# Editing a nanobody against an ArsR family transcriptional regulator

The target is an ArsR family transcriptional regulator from Bacillota.

Target sequence: MDPEERELVRVYRALGDQTRLAMVRLLARREEMGCGELAEALDLTRPTLSYHTRILEESRLIDVRKEGAYRFYRLRRADVGRWAPAVLGTLKGDIES

Starting nanobody, numbered sequentially rather than by an antibody scheme: QVQLVESGGGSVQAGGSLRLSCAASGNIFIIYALGWFRQGPGKEREGVASIKVLTGRTYYTDSVKGRFTISQDNAKNTIYLQMNSLKPEDTAMYFCAGTDDIHPRFLDPSSFDYWGRGTQVTVSS

This is the structural model for those sequences.
């Protein structure tokens, strides 16, 4: 399997979950979201949020910035646009960012 | 642009039921919450019920709890308001509204930017 096909499989596995797809769609419309913001928007507990964001980070679909006890999430737009453009194709963020 | 079209309004006797529909079209993927608002004669527009599109979590004003139910059909991009045990004070123009703000006050009209034209509900004694 060539490296690009390996990346595609990793991305599909990460986005093959309703919660993680929703996270990516929210982050596509924002430059950055804090842990509390993202958890509230999706009605998630902190452990559940951490579980899903770790999967997205390990799949290189988001970046995590730590500031003391606070975490902030940002979509890696180039990577999402390369491997899963359908997630971004109808989002207003493609036009505005 | 987002277009919201309400239907299902009409006249009914007190104690009756109606179901309102709101079909969303256009750039609907930007919508974080959809809701129902109403305005009686000479009154300010007020929130009735709303729903977070991504999670299905619902919010209701106190006067309709237990009588009204908001729901969504994701396959049809449509929300509904099932109104049971209707009272004359429920008489109003009912509006469908949406917001792309992820921090809205869910029953406050000022948090919503996309509006339908409304559908009239009249409840007679």
């Amino acid at each position: 399997m060539d490296p690009e096909e390996r990346e595609l499989v990793r991305v599909y596995r990460a986005l093959g979950d309703q919660t993680r797809l929703a996270m990516v769609r929210l982050l596509a419309r924002r430059e950055e979201m804090g842990c509390g913001e993202l958890a509230e928007a999706l009605d998630l507990t902190r452990p559940t949020l951490s579980y899903h964001t770790r999967i997205l980070e390990e799949s290189r679909l988001i970046d995590v910035r730590k500031e003391g006890a606070y975490r902030f999430y940002r979509l890696r737009r180039a990577d999402v646009g390369r491997w899963a453009p359908a997630v971004l194709g109808t989002l207003k963020g493609d036009i505005e960012s | 642009q987002v277009q919201l079209v309400e239907s299902g309004g009409g006249s009914v006797q007190a104690g009756g039921s109606l179901r309102l529909s709101c079909a969303a079209s256009g750039n609907i993927f930007i919508i974080y919450a959809l809701g129902w608002f109403r305005q009686g004669p000479g009154k300010e527009r007020e929130g009735v019920a709303s729903i977070k599109v991504l999670t299905g979590r619902t919010y209701y004003t106190d006067s309709v709890k237990g009588r009204f139910t908001i729901s969504q059909d994701n396959a049809k991009n449509t929300i509904y308001l099932q109104m049971n045990s209707l009272k004359p004070e429920d008489t109003a123009m009912y509006f469908c509204a949406g917001t792309d703000d992820i921090h809205p006050r869910f029953l406050d009209p000022s948090s919503f930017d996309y509006w339908g034209r409304g559908t009239q509900v009249t409840v007679s004694s």

Every structure and outcome here is a model's prediction, presumably a fair guess but never a measurement.

## 1. Phe29 to Trp and Tyr32 to Phe

I'd call Phe29 to Trp with Tyr32 to Phe a predicted winner, and it becomes the baseline, the design that further edits build on. Both residues sit in the binder's CDR1 loop. Trp29 keeps phenylalanine's contact with target Thr90 and also reaches Leu91. Phe32 gives up tyrosine's hydrogen bond to the backbone of target Ala41, but still lies against that residue and adds Leu26. Broader nonpolar contact may outweigh the lost bond, though neither edit is tested alone.

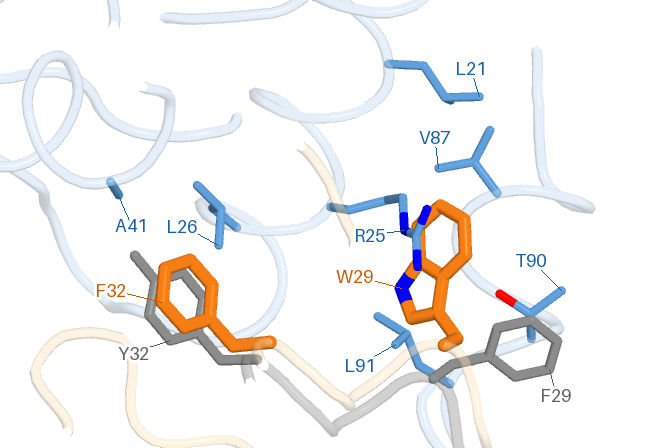
Phe29 to Trp and Tyr32 to Phe, old side chains gray and new ones orange, with target residues including Leu26, Ala41, Thr90 and Leu91 in blue. Only one of the repeated predictions is pictured each time, with dashes for its possible hydrogen bonds; only those that persist from model to model count as bonds in the text.

## 2. Leu54 to His and Thr55 to Met

The variant with Leu54 to His and Thr55 to Met is modelled as a severely compromised binder, so the baseline stands. In CDR2, Leu54 rests against target Leu26 and Leu42, while Thr55 touches Leu42 and hydrogen-bonds to Asp43. The variant has no reliable placement. Plausibly, histidine is too polar for the leucine patch, and methionine lacks the hydroxyl that suits aspartate.

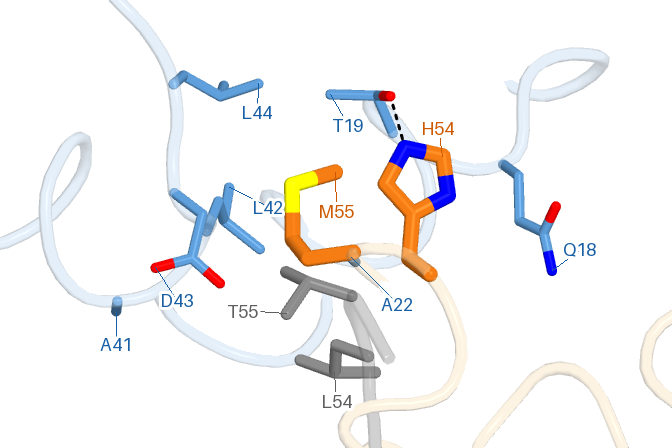
Leu54 to His and Thr55 to Met beside target Ala22, Leu42 and Asp43.

## 3. Ile30 to Tyr and Lys52 to His

Predicted binding after Ile30 to Tyr and Lys52 to His is far weaker, and both edits are dropped. In the baseline, CDR1's Ile30 leans on target Arg29. CDR2's Lys52 forms a salt bridge with target Asp43 and hydrogen-bonds to the backbone of Glu40 and Ala41. Histidine, shorter and mostly uncharged, probably cannot do this work, but the new complex is too uncertain to assign blame.

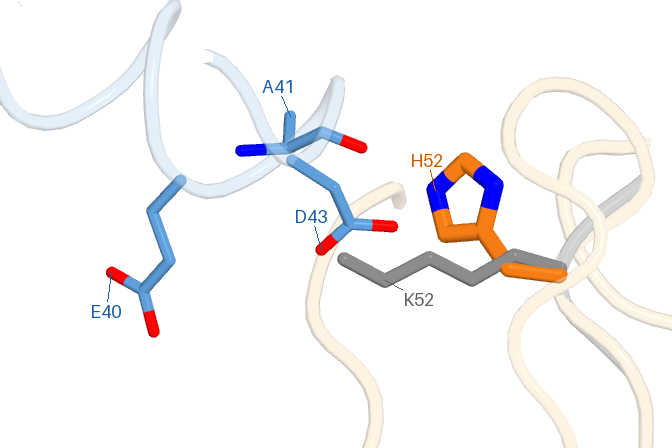
Lys52 to His, laid onto the baseline pose, with target Glu40, Ala41 and Asp43.

## 4. Asn27 to Tyr and Leu54 to Phe

Swapped into the baseline, Asn27 to Tyr and Leu54 to Phe greatly impair computed binding, and neither is kept. Asn27 in CDR1 has no consistent target partner, whereas Leu54 meets target Leu26 and Leu42. Phenylalanine is also hydrophobic, so its bulky, flat ring may be the difficulty. With no dependable structure for the variant, Tyr27 remains a suspect too.

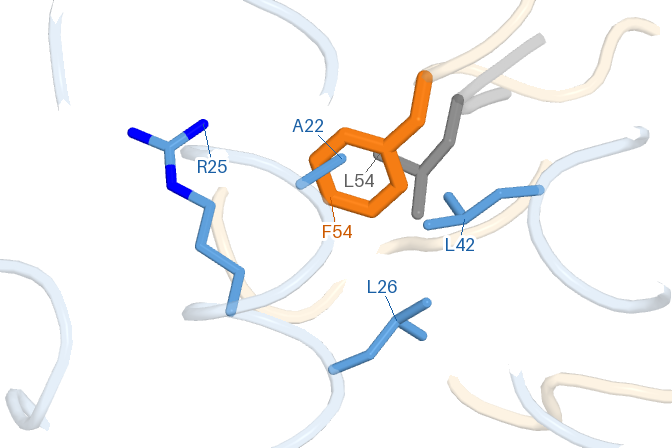
Leu54 to Phe among target Ala22, Arg25, Leu26 and Leu42.

## 5. Leu54 to Glu and Arg57 to Lys

The expected consequence of Leu54 to Glu and Arg57 to Lys is greatly weakened binding, leaving the baseline unchanged. The model cannot dock this design convincingly. Glutamate would bring a charge against target Leu26 and Leu42, which is usually costly. Lysine keeps the charge of CDR2's Arg57, but may not reproduce the geometry of its salt bridge to target Asp43.

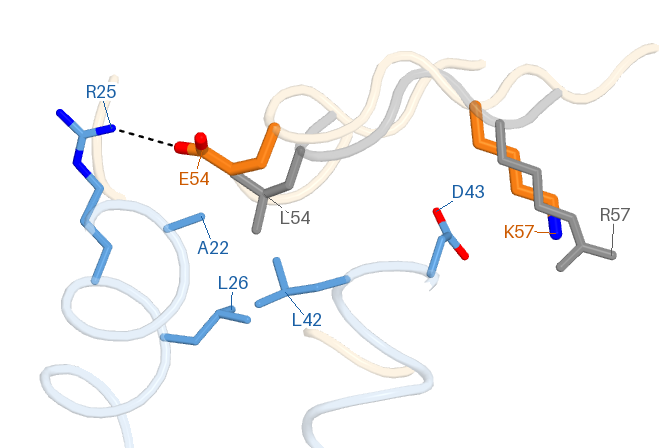
Leu54 to Glu and Arg57 to Lys near target Leu26, Leu42 and Asp43.

## 6. Trp29 to Tyr and Ile102 to Tyr

I'd call Trp29 to Tyr with Ile102 to Tyr a heavy loser in prediction, and it is set aside. Baseline Trp29 covers target Thr90 and Leu91, and Ile102 in CDR3 nestles against target Arg30, Met33 and Glu37. Neither tyrosine can be located with confidence. The first may cover too little surface, and the second may crowd a site suited to isoleucine.

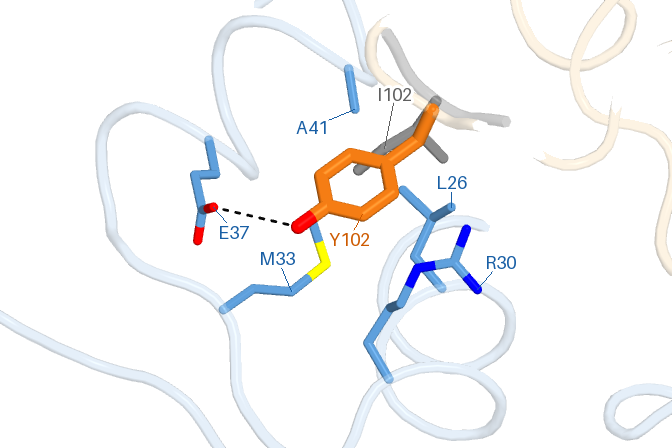
Ile102 to Tyr with target Arg30, Met33 and Glu37.

## 7. Arg57 to Asn and Asp100 to Lys

With Arg57 to Asn and Asp100 to Lys, the variant behaves in the model as a much poorer binder and is discarded. Arg57 pairs with target Asp43, and CDR3's Asp100 with target Arg29. The edits neutralize one salt bridge partner and reverse the other's charge, a likely reason why no trustworthy complex emerges.

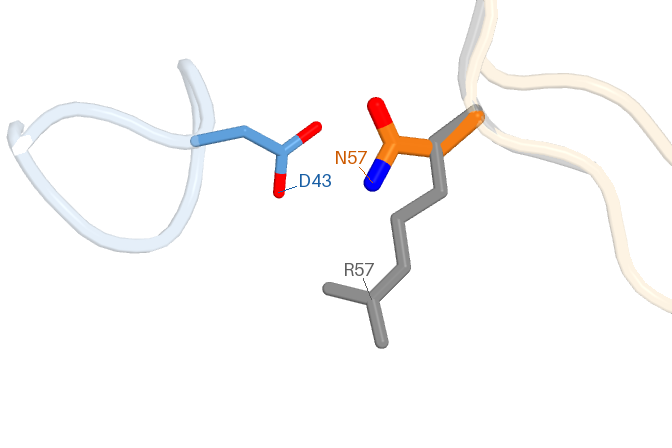
Arg57 to Asn, laid onto the baseline pose, beside target Asp43.

## 8. Ile31 to Phe and Tyr114 to Ser

Binding after Ile31 to Phe and Tyr114 to Ser is predicted to be stronger, and both join the baseline. Neither position 31 in CDR1 nor 114 in CDR3 holds a steady contact with the target, before or after. Elsewhere, binder Asp100 gains a backbone hydrogen bond with target Arg30, while binder Ile102 stops touching that arginine. The effect may be indirect, and the contacts do not explain it.

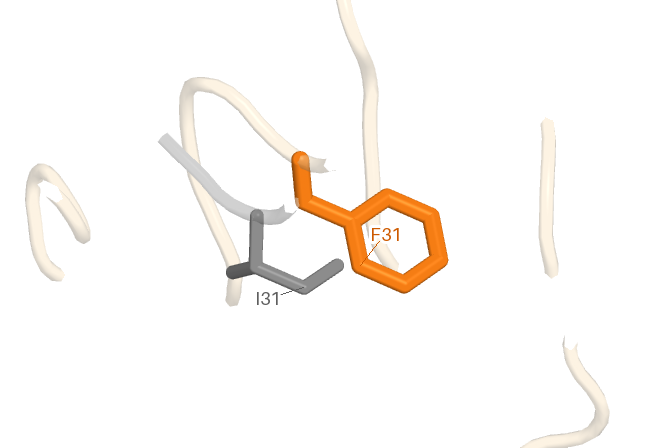
Ile31 to Phe, with no target residue close enough to draw.

## 9. Leu54 to Ile and Thr55 to Ser

Introduced into the baseline, Leu54 to Ile and Thr55 to Ser impair modelled binding, so the pair is rejected. Ile54 retains target Leu26, and Ser55 retains the hydrogen bond to target Asp43, but both positions lose Leu42. The binder shifts, and its Ile102 regains target Arg30. Losing nonpolar contact in this particular pose may account for the decline.

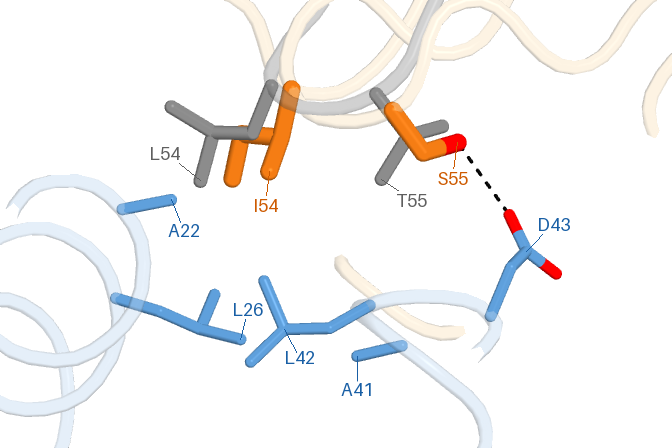
Leu54 to Ile and Thr55 to Ser with target Leu26, Leu42 and Asp43.

## 10. Thr55 to Ser and Thr99 to Val

The computed consequence of Thr55 to Ser and Thr99 to Val is strengthened binding, and both are carried forward. This time Ser55 keeps target Leu42, and it lies against Asp43 while preserving the hydrogen bond. Position 99 in CDR3 has no regular target contact in either form.

Binder Trp29 picks up target Arg29 and Leu91, and binder Leu54 trades target Leu42 for Ala22. The hydrogen bonds from Lys52 to target Ala41 and from Asp100 to target Arg30 disappear. Serine's hydroxyl seems sufficient at 55, but the gain could come from either edit.

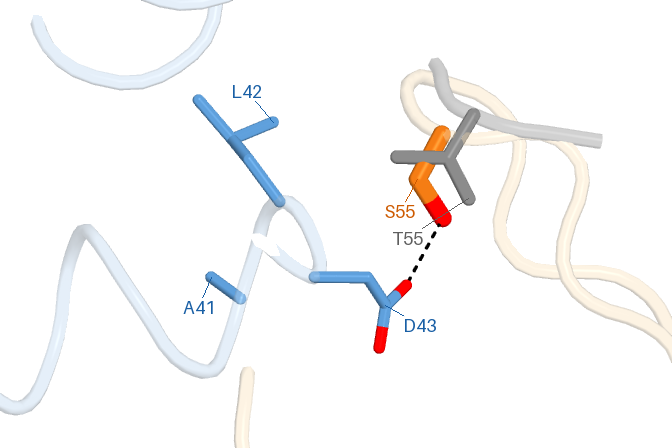
Thr55 to Ser beside target Ala41, Leu42 and Asp43.

## 11. His103 to Pro and Phe106 to Ile

I'd call His103 to Pro with Phe106 to Ile a winner for predicted binding, and it is the new baseline. In CDR3, His103 only grazes target Glu37 and Glu40, while Phe106 and both replacements make no lasting contact. The binder repositions: Trp29 leaves target Arg25, Arg29 and Leu91 for Gln18, which Leu54 also reaches, and Lys52 recovers its bond to the backbone of target Ala41. Proline restricts backbone motion and might reshape the loop, although Ile106 could matter as much.

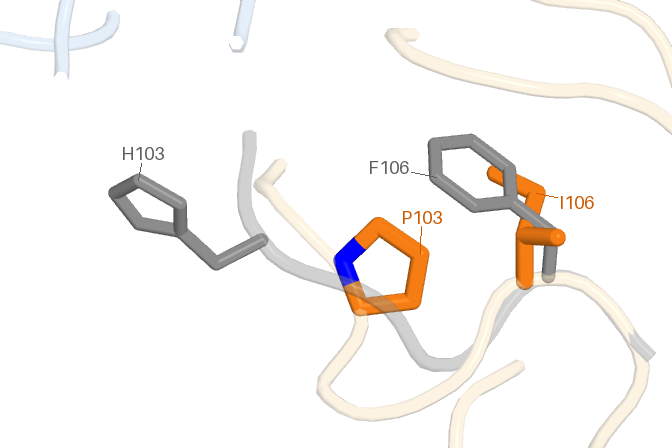
His103 to Pro and Phe106 to Ile, with the old binder laid onto the new pose and no target residue near enough to draw.

## 12. Ile28 to Leu and Leu54 to Ile

The variant with Ile28 to Leu and Leu54 to Ile is predicted to bind about as well as the baseline, which stays. Position 28 in CDR1 has no stable target partner either way. Leu54 now sits on target Gln18 and Thr19, whereas Ile54 meets Gln18 and Ala22. Binder Asp100 shifts its packing from target Lys92 to Arg29, and Trp29 loses target Gln18. These exchanges appear to cancel.

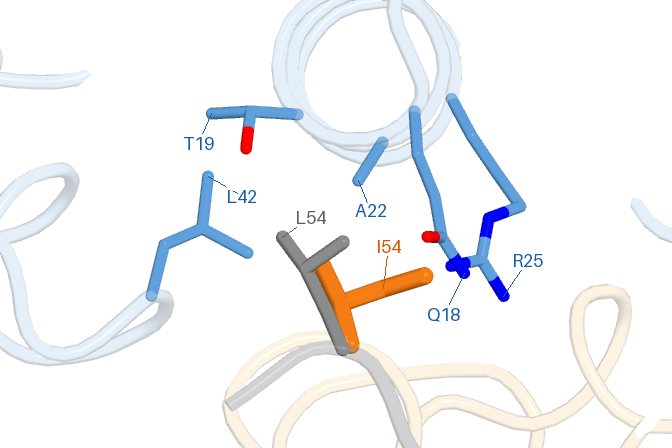
Leu54 to Ile with target Gln18, Thr19 and Ala22.

## 13. Leu34 to Met and Leu54 to Ile

Expected binding after Leu34 to Met and Leu54 to Ile is about the same, and neither is adopted. Position 34 in CDR1 makes no steady contact with either side chain. Ile54 keeps target Gln18 but loses Thr19. Set beside design 9, this suggests that tolerance for isoleucine depends on the pose and the accompanying edits.

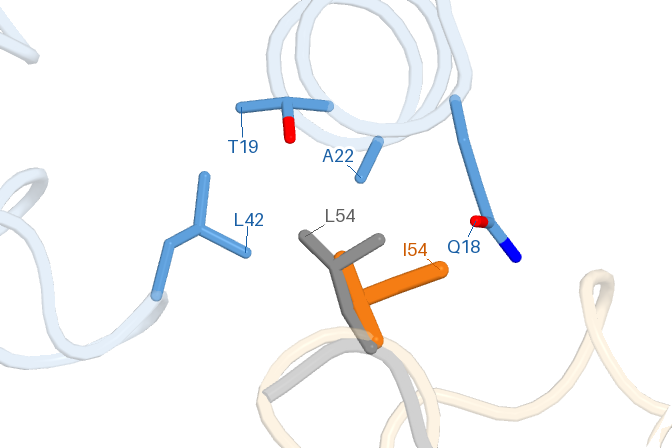
Leu54 to Ile near target Gln18, Thr19, Ala22 and Leu42.

## 14. Arg57 to Asn and Ile102 to Tyr

Placed in the baseline, Arg57 to Asn and Ile102 to Tyr impair predicted binding and are not retained. Asn57 still touches target Asp43, but a hydrogen bond replaces the salt bridge. Ile102 by now lies against target Leu26 and Ala41, and tyrosine keeps only Ala41. Reduced charge attraction and poorer hydrophobic fit may both contribute.

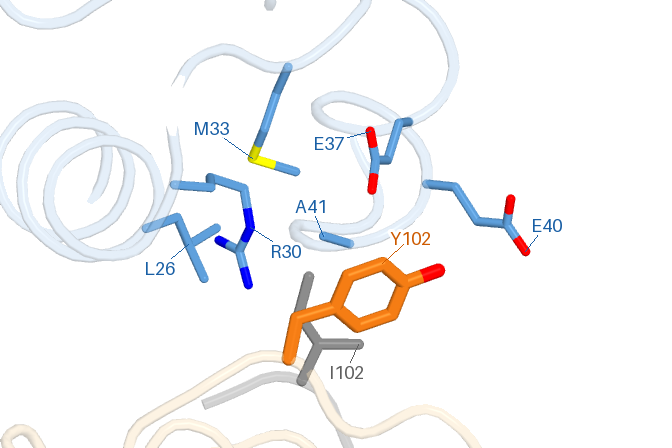
Ile102 to Tyr among target Leu26, Met33 and Ala41.

## 15. Asp101 to Ala and Ile102 to Phe

The modelled consequence of Asp101 to Ala and Ile102 to Phe is sharply weakened binding, so the baseline holds. CDR3's Asp101 lies along target Arg29 and forms a salt bridge with Arg30, which alanine cannot do. Phenylalanine may also fit target Leu26 and Ala41 less well than isoleucine. Both explanations are tentative because the variant's position is unresolved.

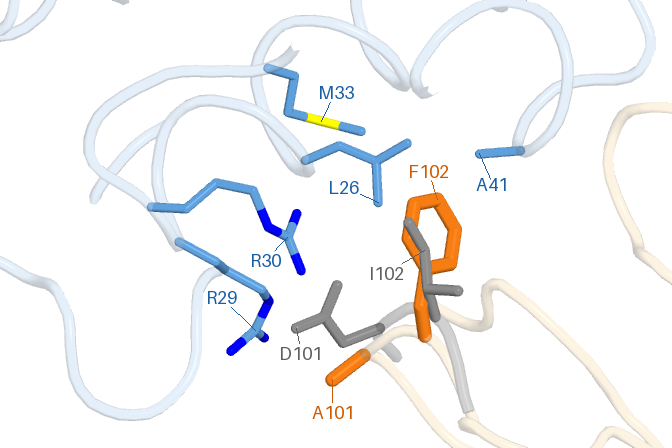
Asp101 to Ala and Ile102 to Phe, laid onto the baseline pose, with target Leu26, Arg29, Arg30 and Ala41.

## 16. Tyr59 to Ile and Ile102 to Pro

I'd call Tyr59 to Ile with Ile102 to Pro a predicted loser by a wide margin, and it is dropped. CDR2's Tyr59 only brushes target Asp43, while Ile102 contacts target Leu26 and Ala41. No credible bound arrangement is found for the variant. Proline offers less reach and, next to binder Pro103, might distort the loop, though the loss of Tyr59 cannot be discounted.

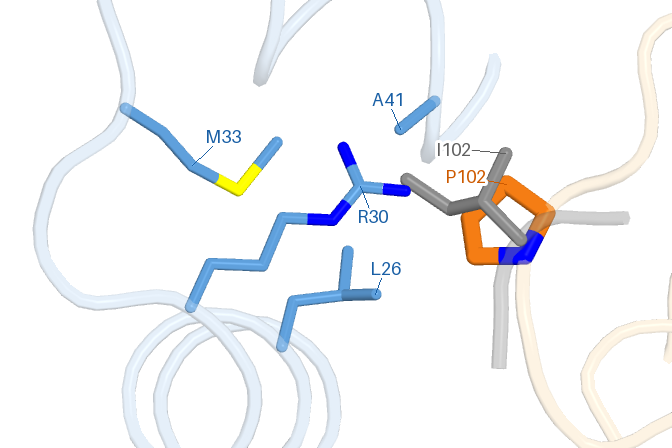
Ile102 to Pro with target Leu26, Arg30, Met33 and Ala41.

## What the target wants from a binder

The best overall is design 11, predicted to bind far better than the start. It carries Phe29 to Trp, Ile31 to Phe, Tyr32 to Phe, Thr55 to Ser, Thr99 to Val, His103 to Pro, Phe106 to Ile and Tyr114 to Ser, and its interface is modelled with confidence.

Final sequence: QVQLVESGGGSVQAGGSLRLSCAASGNIWIFFALGWFRQGPGKEREGVASIKVLSGRTYYTDSVKGRFTISQDNAKNTIYLQMNSLKPEDTAMYFCAGVDDIPPRILDPSSFDSWGRGTQVTVSS

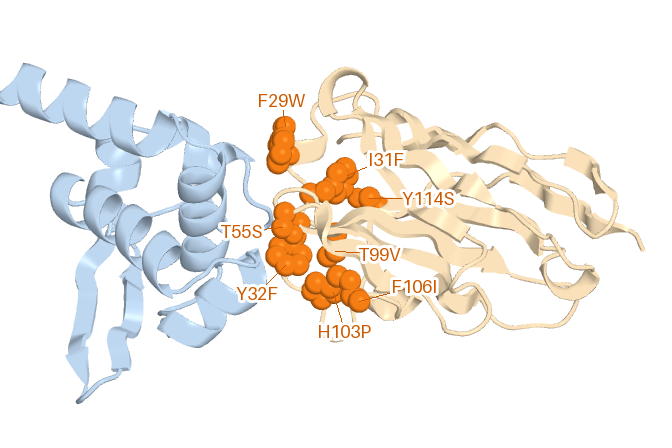
The final complex, target pale blue and binder pale orange, with side chains that differ from the start as orange spheres.

The predictions favor complementary charges. Binder Lys52 and Arg57 pair with target Asp43, supported by a small hydroxyl side chain at 55, and Lys52 also bonds to the target backbone at Glu40 and Ala41. Binder Asp100, Asp101 and Asp113 pair with target Arg29, Arg30 and Lys92, respectively.

They also favor hydrophobic side chains of particular shapes. Aromatic Trp29 and Phe32 meet target Gln18 and Ala41, respectively. Position 54 suits leucine against target Gln18 and Thr19, with isoleucine tolerated in the final pose, and 102 suits isoleucine against target Leu26 and Ala41. Positions without steady contacts deserve attention too, since editing them can rearrange the interface.

The predictions argue against removing or reversing the paired charges, placing rings or a negative charge at 54, and placing aromatics or proline at 102. Because every design changes two residues, each of these preferences is an inference from paired edits.